The target is a 2Fe-2S ferredoxin from Reichenbachiellaceae, a member of a family of small iron-sulfur electron carriers. Its binding site is built mostly from loops, with a few helical residues, and the binder is a nanobody (VHH).

Target sequence: MPLVTVKNLHSKTIHCKSKTEKLLSILLEEVDWMHACGGKGRCTTCTAEIVSGEASLGEITEAEKRFINLGKLKSGARLACQAVVTGDVTVQVPESYKLPHQDYSK

Starting nanobody: QVQLVESGGGLVQPGGSLRLSCVASGFTYSPYYTHIMGWFRQAPGKEREGLSRINGDGSGYTSYSDSVKGRFTISRDNAKNTVYLQMNSLKPEDTAVYYCARLEIDLDTGDLYYYWGQGTQVTVSS

Numbering runs sequentially along each chain and follows no antibody scheme. The site includes the target's loop residues Val31 to Gly38, Arg42 to Thr45, Lys72, Tyr97 and Leu99 to His101, with Arg66 and Phe67 on a helix. All structures and outcomes here are computed predictions, and none comes from an experiment.

Each mutant is made from, and compared with, the best design so far, called the template. Edits always refer to the binder.

## Mutant 1: p.Leu112Arg

The CDR3 edit p.Leu112Arg leaves the ranking about the same. Leucine rests against the target's Tyr97. Arginine keeps that contact and also reaches Ser96, hydrogen bonding to its backbone. The added bond brings no evident benefit, and the starting design remains the template.

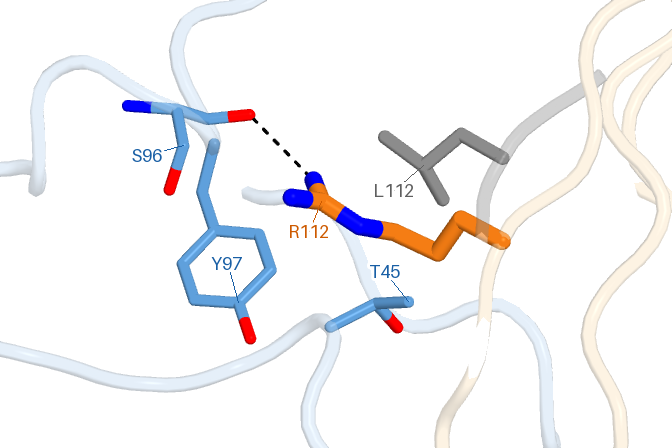
The edit p.Leu112Arg beside target Thr45, Ser96 and Tyr97, with the old side chain gray, the new one orange and target residues blue. Each close-up shows one of several predicted models, with close polar atoms joined by dashes; the text follows the consensus of the predictions, so the two can differ.

## Mutant 2: p.Asp111Thr

With p.Asp111Thr in CDR3, the modelled interaction is essentially unchanged. Neither side chain makes lasting contact with the target, which may be why removing the charge matters so little here. Asp111 stays.

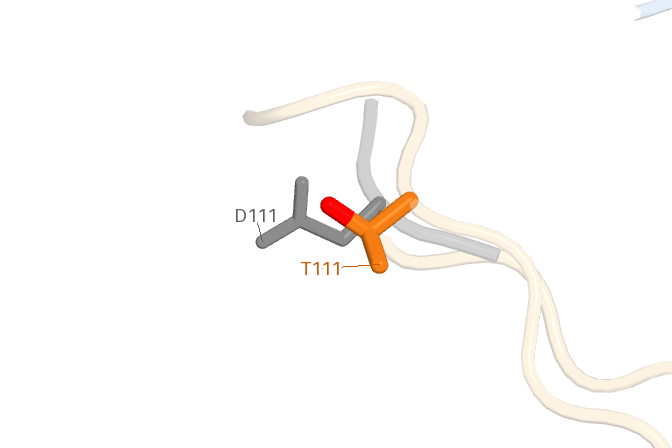
The edit p.Asp111Thr, with no target residue near enough to draw.

## Mutant 3: p.Leu107Trp

Another CDR3 edit, p.Leu107Trp, ranks level with the template. Leucine lies against the target's Arg42, and the larger indole extends to Cys37 and Cys43 as well. Meanwhile, the backbone of binder Pro31 loses its hydrogen bond to Arg42. Gain and loss may cancel, and leucine is retained.

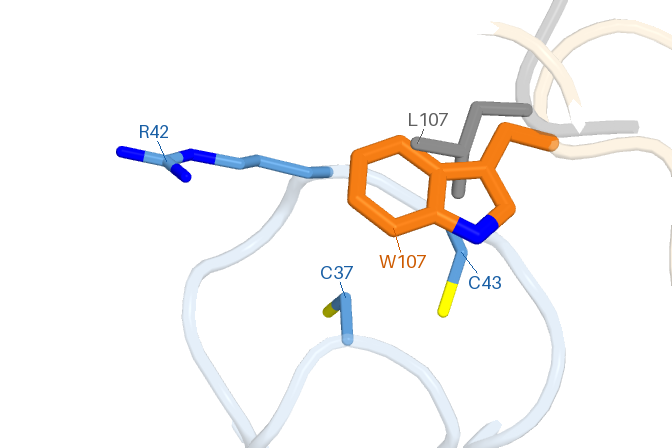
The edit p.Leu107Trp with target Cys37, Arg42 and Cys43.

## Mutant 4: p.Leu103Tyr

Introducing p.Leu103Tyr into CDR3 makes no appreciable difference to the ranking. Leucine touches the target's Met34, whereas tyrosine meets Pro100, and the backbone of binder Gly110 gains a hydrogen bond to target Tyr97. This looks like an even exchange, and the edit is not kept.

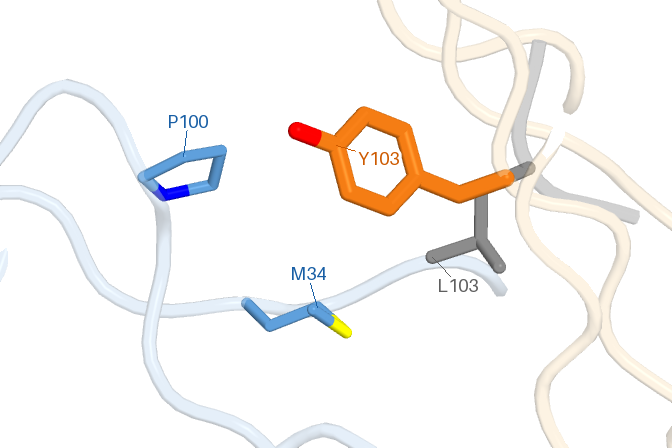
The edit p.Leu103Tyr with target Met34 and Pro100.

## Mutant 5: p.Asp57Phe and p.Asp106Glu

When p.Asp57Phe in CDR2 is combined with p.Asp106Glu in CDR3, the modelled interaction gets far stronger. Asp57 touches the target's Cys37 and hydrogen bonds to the backbone of Gly38, while Phe57 has no consistent partner in this model. Residue 106 has none before or after.

Elsewhere, binder Asp108 engages target Arg42 through a salt bridge and a hydrogen bond between backbones. The binder's Pro31, Arg53 and Leu103 lose their contacts with Arg42, Leu99 and Met34, respectively. The benefit may come from CDR3 settling differently against Arg42, but neither edit can be credited alone. Both enter the template.

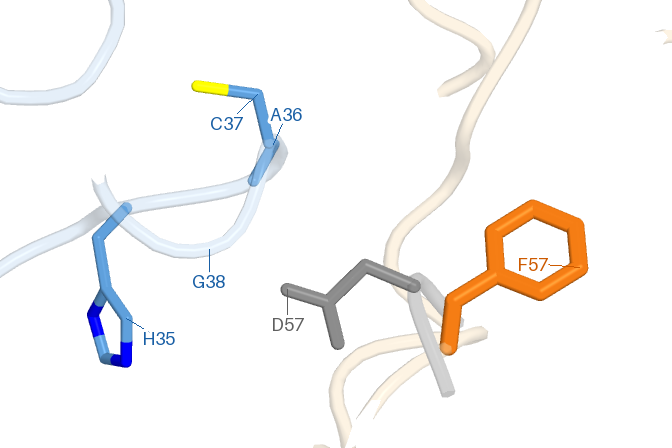
The edit p.Asp57Phe with target His35, Ala36, Cys37 and Gly38.

## Mutant 6: p.Arg53Val and p.Leu107Gln

The pair p.Arg53Val in CDR2 and p.Leu107Gln in CDR3 ranks lower. Valine preserves arginine's contact with target His101 but cannot form its salt bridge to Asp32 or its hydrogen bond to the Trp33 backbone. Gln107 still lies against target Arg42, yet binder Asp108 loses its bonds to that residue. New nonpolar contacts elsewhere in CDR3 apparently do not compensate. Either edit could be responsible, and neither is kept.

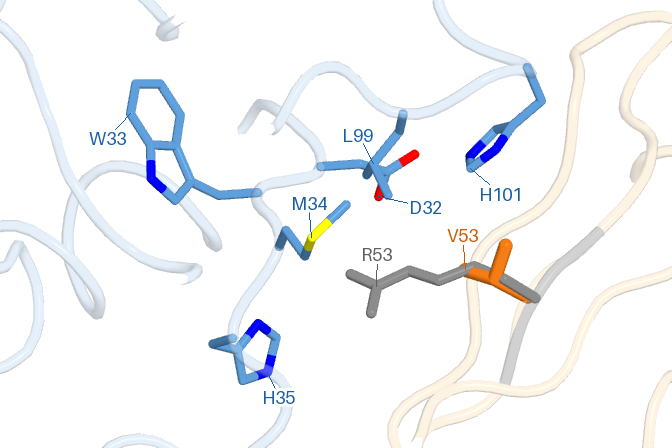
The edit p.Arg53Val with target Asp32 to His35, Leu99 and His101.

## Mutant 7: p.Gly110Met

With p.Gly110Met in CDR3, the modelled interaction gets weaker. Glycine only grazes the target's Thr44, Phe67 and Lys72. Methionine sits against these and Cys43, and its backbone hydrogen bonds to Tyr97.

The surrounding interface shifts too: binder Tyr33 gains contacts with target Cys37 and Arg42, but binder Ile36 leaves target Ala36, Leu107 leaves Arg42, and Asp108 loses its backbone bond there. Added bulk may displace useful neighbours, so filling a space need not help. Gly110 stays.

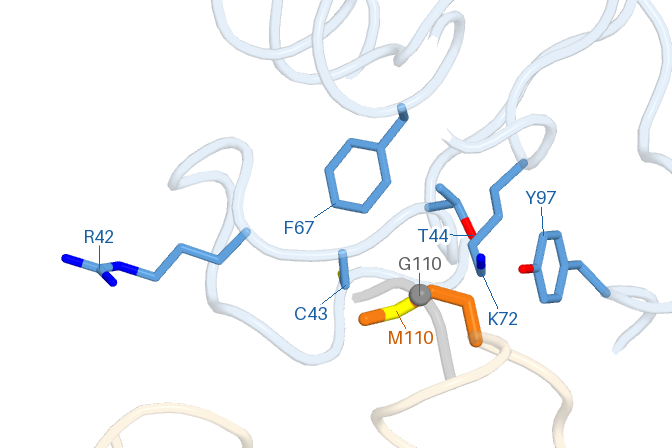
The edit p.Gly110Met with target Arg42, Cys43, Thr44, Phe67, Lys72 and Tyr97.

## Mutant 8: p.Asp108Glu and p.Thr109Ser

Together, the CDR3 edits p.Asp108Glu and p.Thr109Ser rank below the template. The longer glutamate keeps the bonds to target Arg42 and adds a salt bridge and a backbone hydrogen bond to Arg66. Serine, lacking threonine's methyl group, still brushes target Phe67 and Lys72 but no longer Leu70. These contacts do not explain the decline, and the pair is dropped.

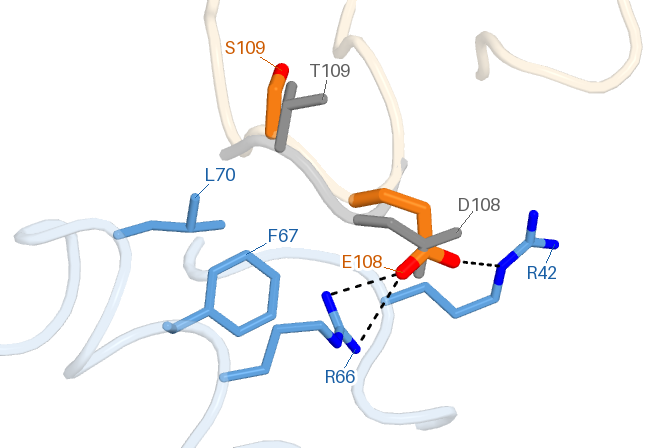
The edits p.Asp108Glu and p.Thr109Ser with target Arg42, Arg66, Phe67 and Leu70.

## Mutant 9: p.Leu107Asp

The CDR3 edit p.Leu107Asp makes the modelled interaction far weaker. Aspartate replaces leucine's nonpolar contact with target Arg42 by a salt bridge, while binder Asp108 loses both its salt bridge and its backbone bond to that arginine. The adjacent acids plausibly compete for the same partner, spoiling a better arrangement. The template keeps leucine.

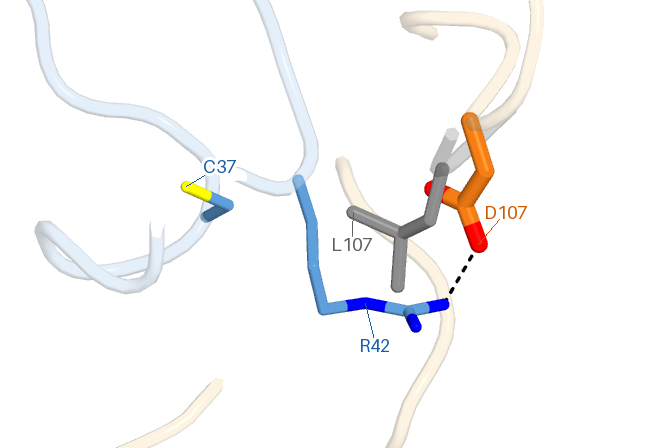
The edit p.Leu107Asp with target Cys37 and Arg42.

## Mutant 10: p.Leu107Trp

On the current template, p.Leu107Trp ranks lower. Like leucine, tryptophan lies against target Arg42, but it lacks the wider reach it has in mutant 3. Binder Leu103 and Ile105 gain contacts with target Met34 and Thr45, so no lost contact accounts for the result. An edit tolerated in one background can be costly in another, and Leu107 remains.

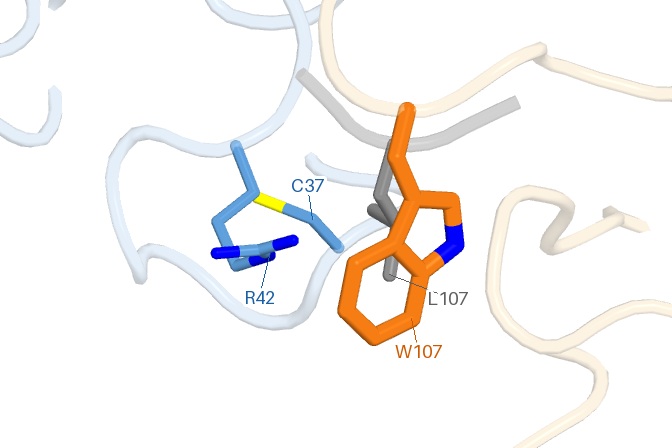
The edit p.Leu107Trp with target Cys37 and Arg42.

## Mutant 11: p.Met37Ser

After p.Met37Ser in CDR1, the ranking holds steady. Neither residue has a persistent target contact, consistent with a position that contributes little to the interface directly. The template is unchanged.

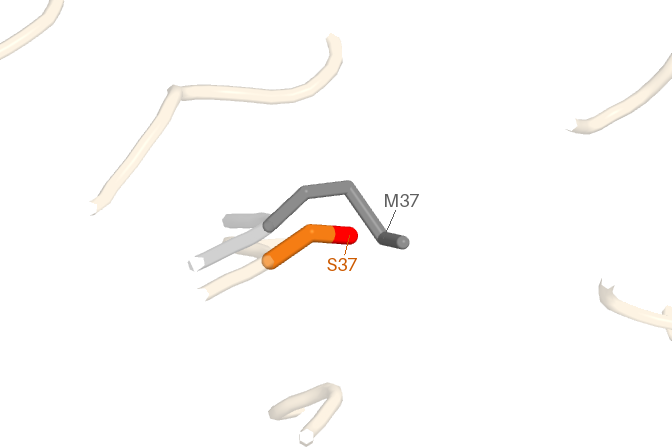
The edit p.Met37Ser, with no target residue close enough to show.

## Mutant 12: p.Arg53Ser

The mutant carrying p.Arg53Ser in CDR2 ranks higher. Arginine's salt bridge to target Asp32 and hydrogen bond to the Trp33 backbone disappear, and serine merely skims Leu99 and His101. The contacts alone do not explain the gain. Perhaps confining and desolvating a long, charged side chain costs more than its bonds return. Valine also removes arginine in mutant 6, but the accompanying edit obscures its effect. Ser53 joins the template.

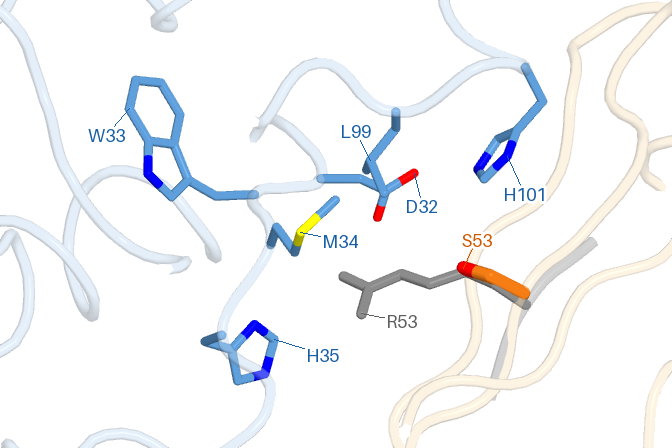
The edit p.Arg53Ser with target Asp32 to His35, Leu99 and His101.

## Mutant 13: p.Ile105Ser

With p.Ile105Ser in CDR3, the design ranks far lower. Isoleucine presses against target Ala36, whereas serine hardly reaches Ala36 or Cys43. A new contact between binder Thr34 and target Cys37 does not rescue it. The branched hydrocarbon may exclude water or support the loop's shape in a way that a small polar group cannot. Ile105 is retained.

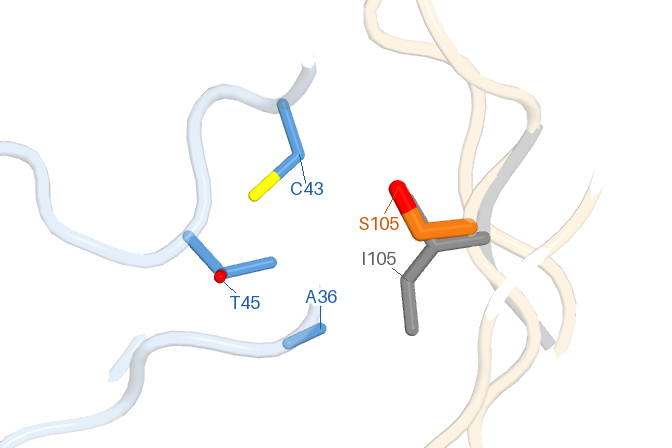
The edit p.Ile105Ser with target Ala36, Cys43 and Thr45.

## Mutant 14: p.Leu112Glu

Placing p.Leu112Glu in CDR3 makes the modelled interaction stronger. In this template leucine only brushes target Thr45 and Tyr97. Glutamate lies against Tyr97 and hydrogen bonds to it. A carboxylate is a good acceptor for a tyrosine hydroxyl, which may explain why it helps where arginine, on an earlier template, does not.

Binder Ile105 loses its contact with target Ala36, suggesting that its value goes beyond that contact. Glu112 is carried forward.

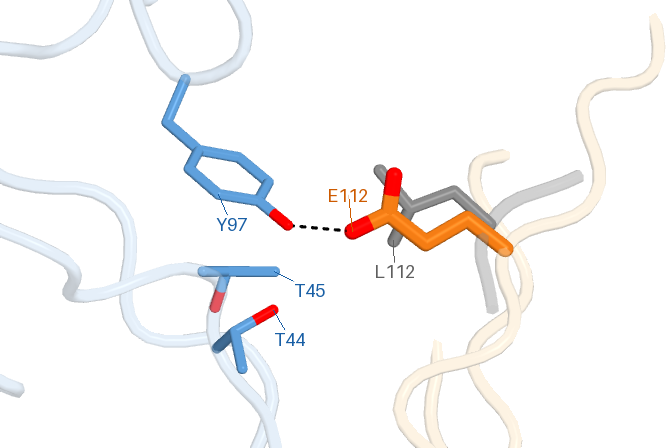
The edit p.Leu112Glu with target Thr44, Thr45 and Tyr97.

## Mutant 15: p.Asn55Leu

The CDR2 edit p.Asn55Leu weakens the modelled interaction. Asparagine's amide hydrogen bonds to the backbone of target His35. Leucine is similar in size and still touches His35, but its side chain cannot hydrogen bond, probably leaving a backbone group unsatisfied. Asn55 stays.

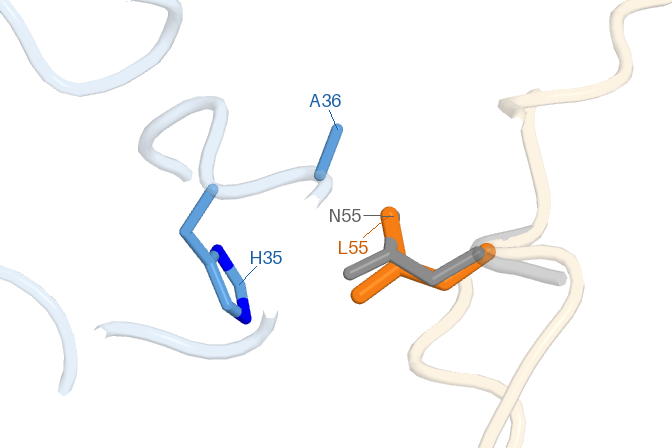
The edit p.Asn55Leu with target His35 and Ala36.

## Mutant 16: p.Asp108Glu

On its own, p.Asp108Glu in CDR3 ranks about even with the template. Aspartate already forms salt bridges with target Arg42 and Arg66 and a backbone bond with Arg42. Glutamate preserves these and lies more fully against Arg42, so either acid seems to serve. This points toward p.Thr109Ser as the liability in mutant 8, although the templates differ. Asp108 is kept.

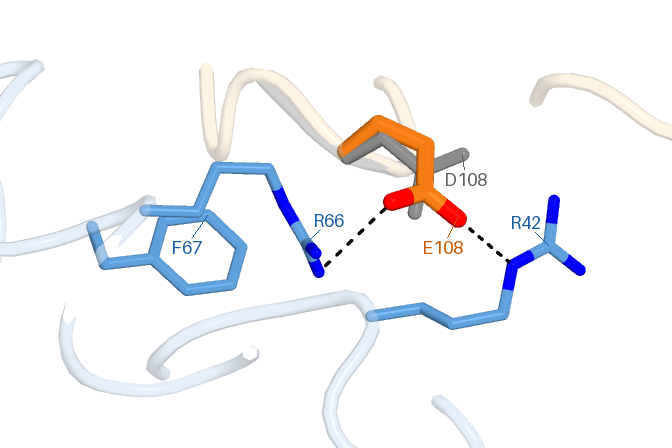
The edit p.Asp108Glu with target Arg42, Arg66 and Phe67.

## What this target wants

The best design overall is mutant 14, which carries p.Arg53Ser, p.Asp57Phe, p.Asp106Glu and p.Leu112Glu. It ranks far higher than the start, and its interface is predicted with confidence.

Final nanobody: QVQLVESGGGLVQPGGSLRLSCVASGFTYSPYYTHIMGWFRQAPGKEREGLSSINGFGSGYTSYSDSVKGRFTISRDNAKNTVYLQMNSLKPEDTAVYYCARLEIELDTGDEYYYWGQGTQVTVSS

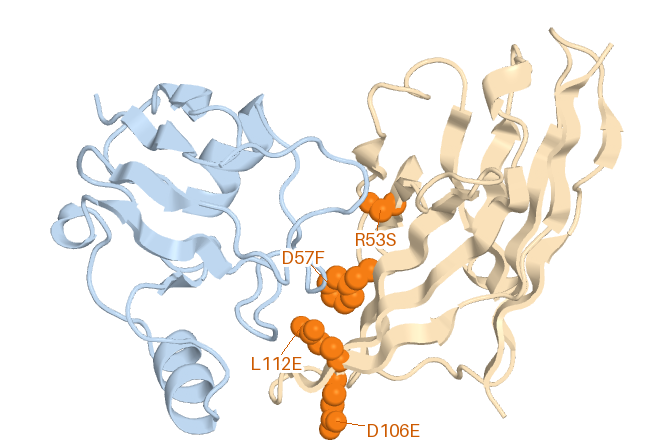
The whole final complex, with the target pale blue, the binder pale orange and side chains that differ from the start as orange spheres.

In CDR3, the predictions favor precisely placed acids: one at 108 facing target Arg42 and Arg66, and glutamate at 112 facing Tyr97. Alongside them they favor aliphatic side chains, Ile105 and Leu107, and glycine at 110. Binder Thr109 and Asp111 also bond to target Lys72 in the final model.

In CDR2, they favor serine over arginine at 53 and a hydrogen-bonding amide at 55. Phe57 finally rests against target Cys37 and Lys40, though its contribution is never separated from that of Glu106. Unedited positions complete the interface: binder Thr34 and Ile36 meet target Ala36, Tyr61 and Ser63 hydrogen bond to target Asp32, and Phe40 and Ser65 touch target Pro100 and His101, respectively.

The predictions most disfavor aspartate at 107 and serine at 105, followed by methionine at 110, leucine at 55 and, depending on background, tryptophan at 107. Every mutant that breaks the backbone bond between binder residue 108 and target Arg42 ranks lower, whatever contacts it adds, so the predictions favor keeping that bond intact.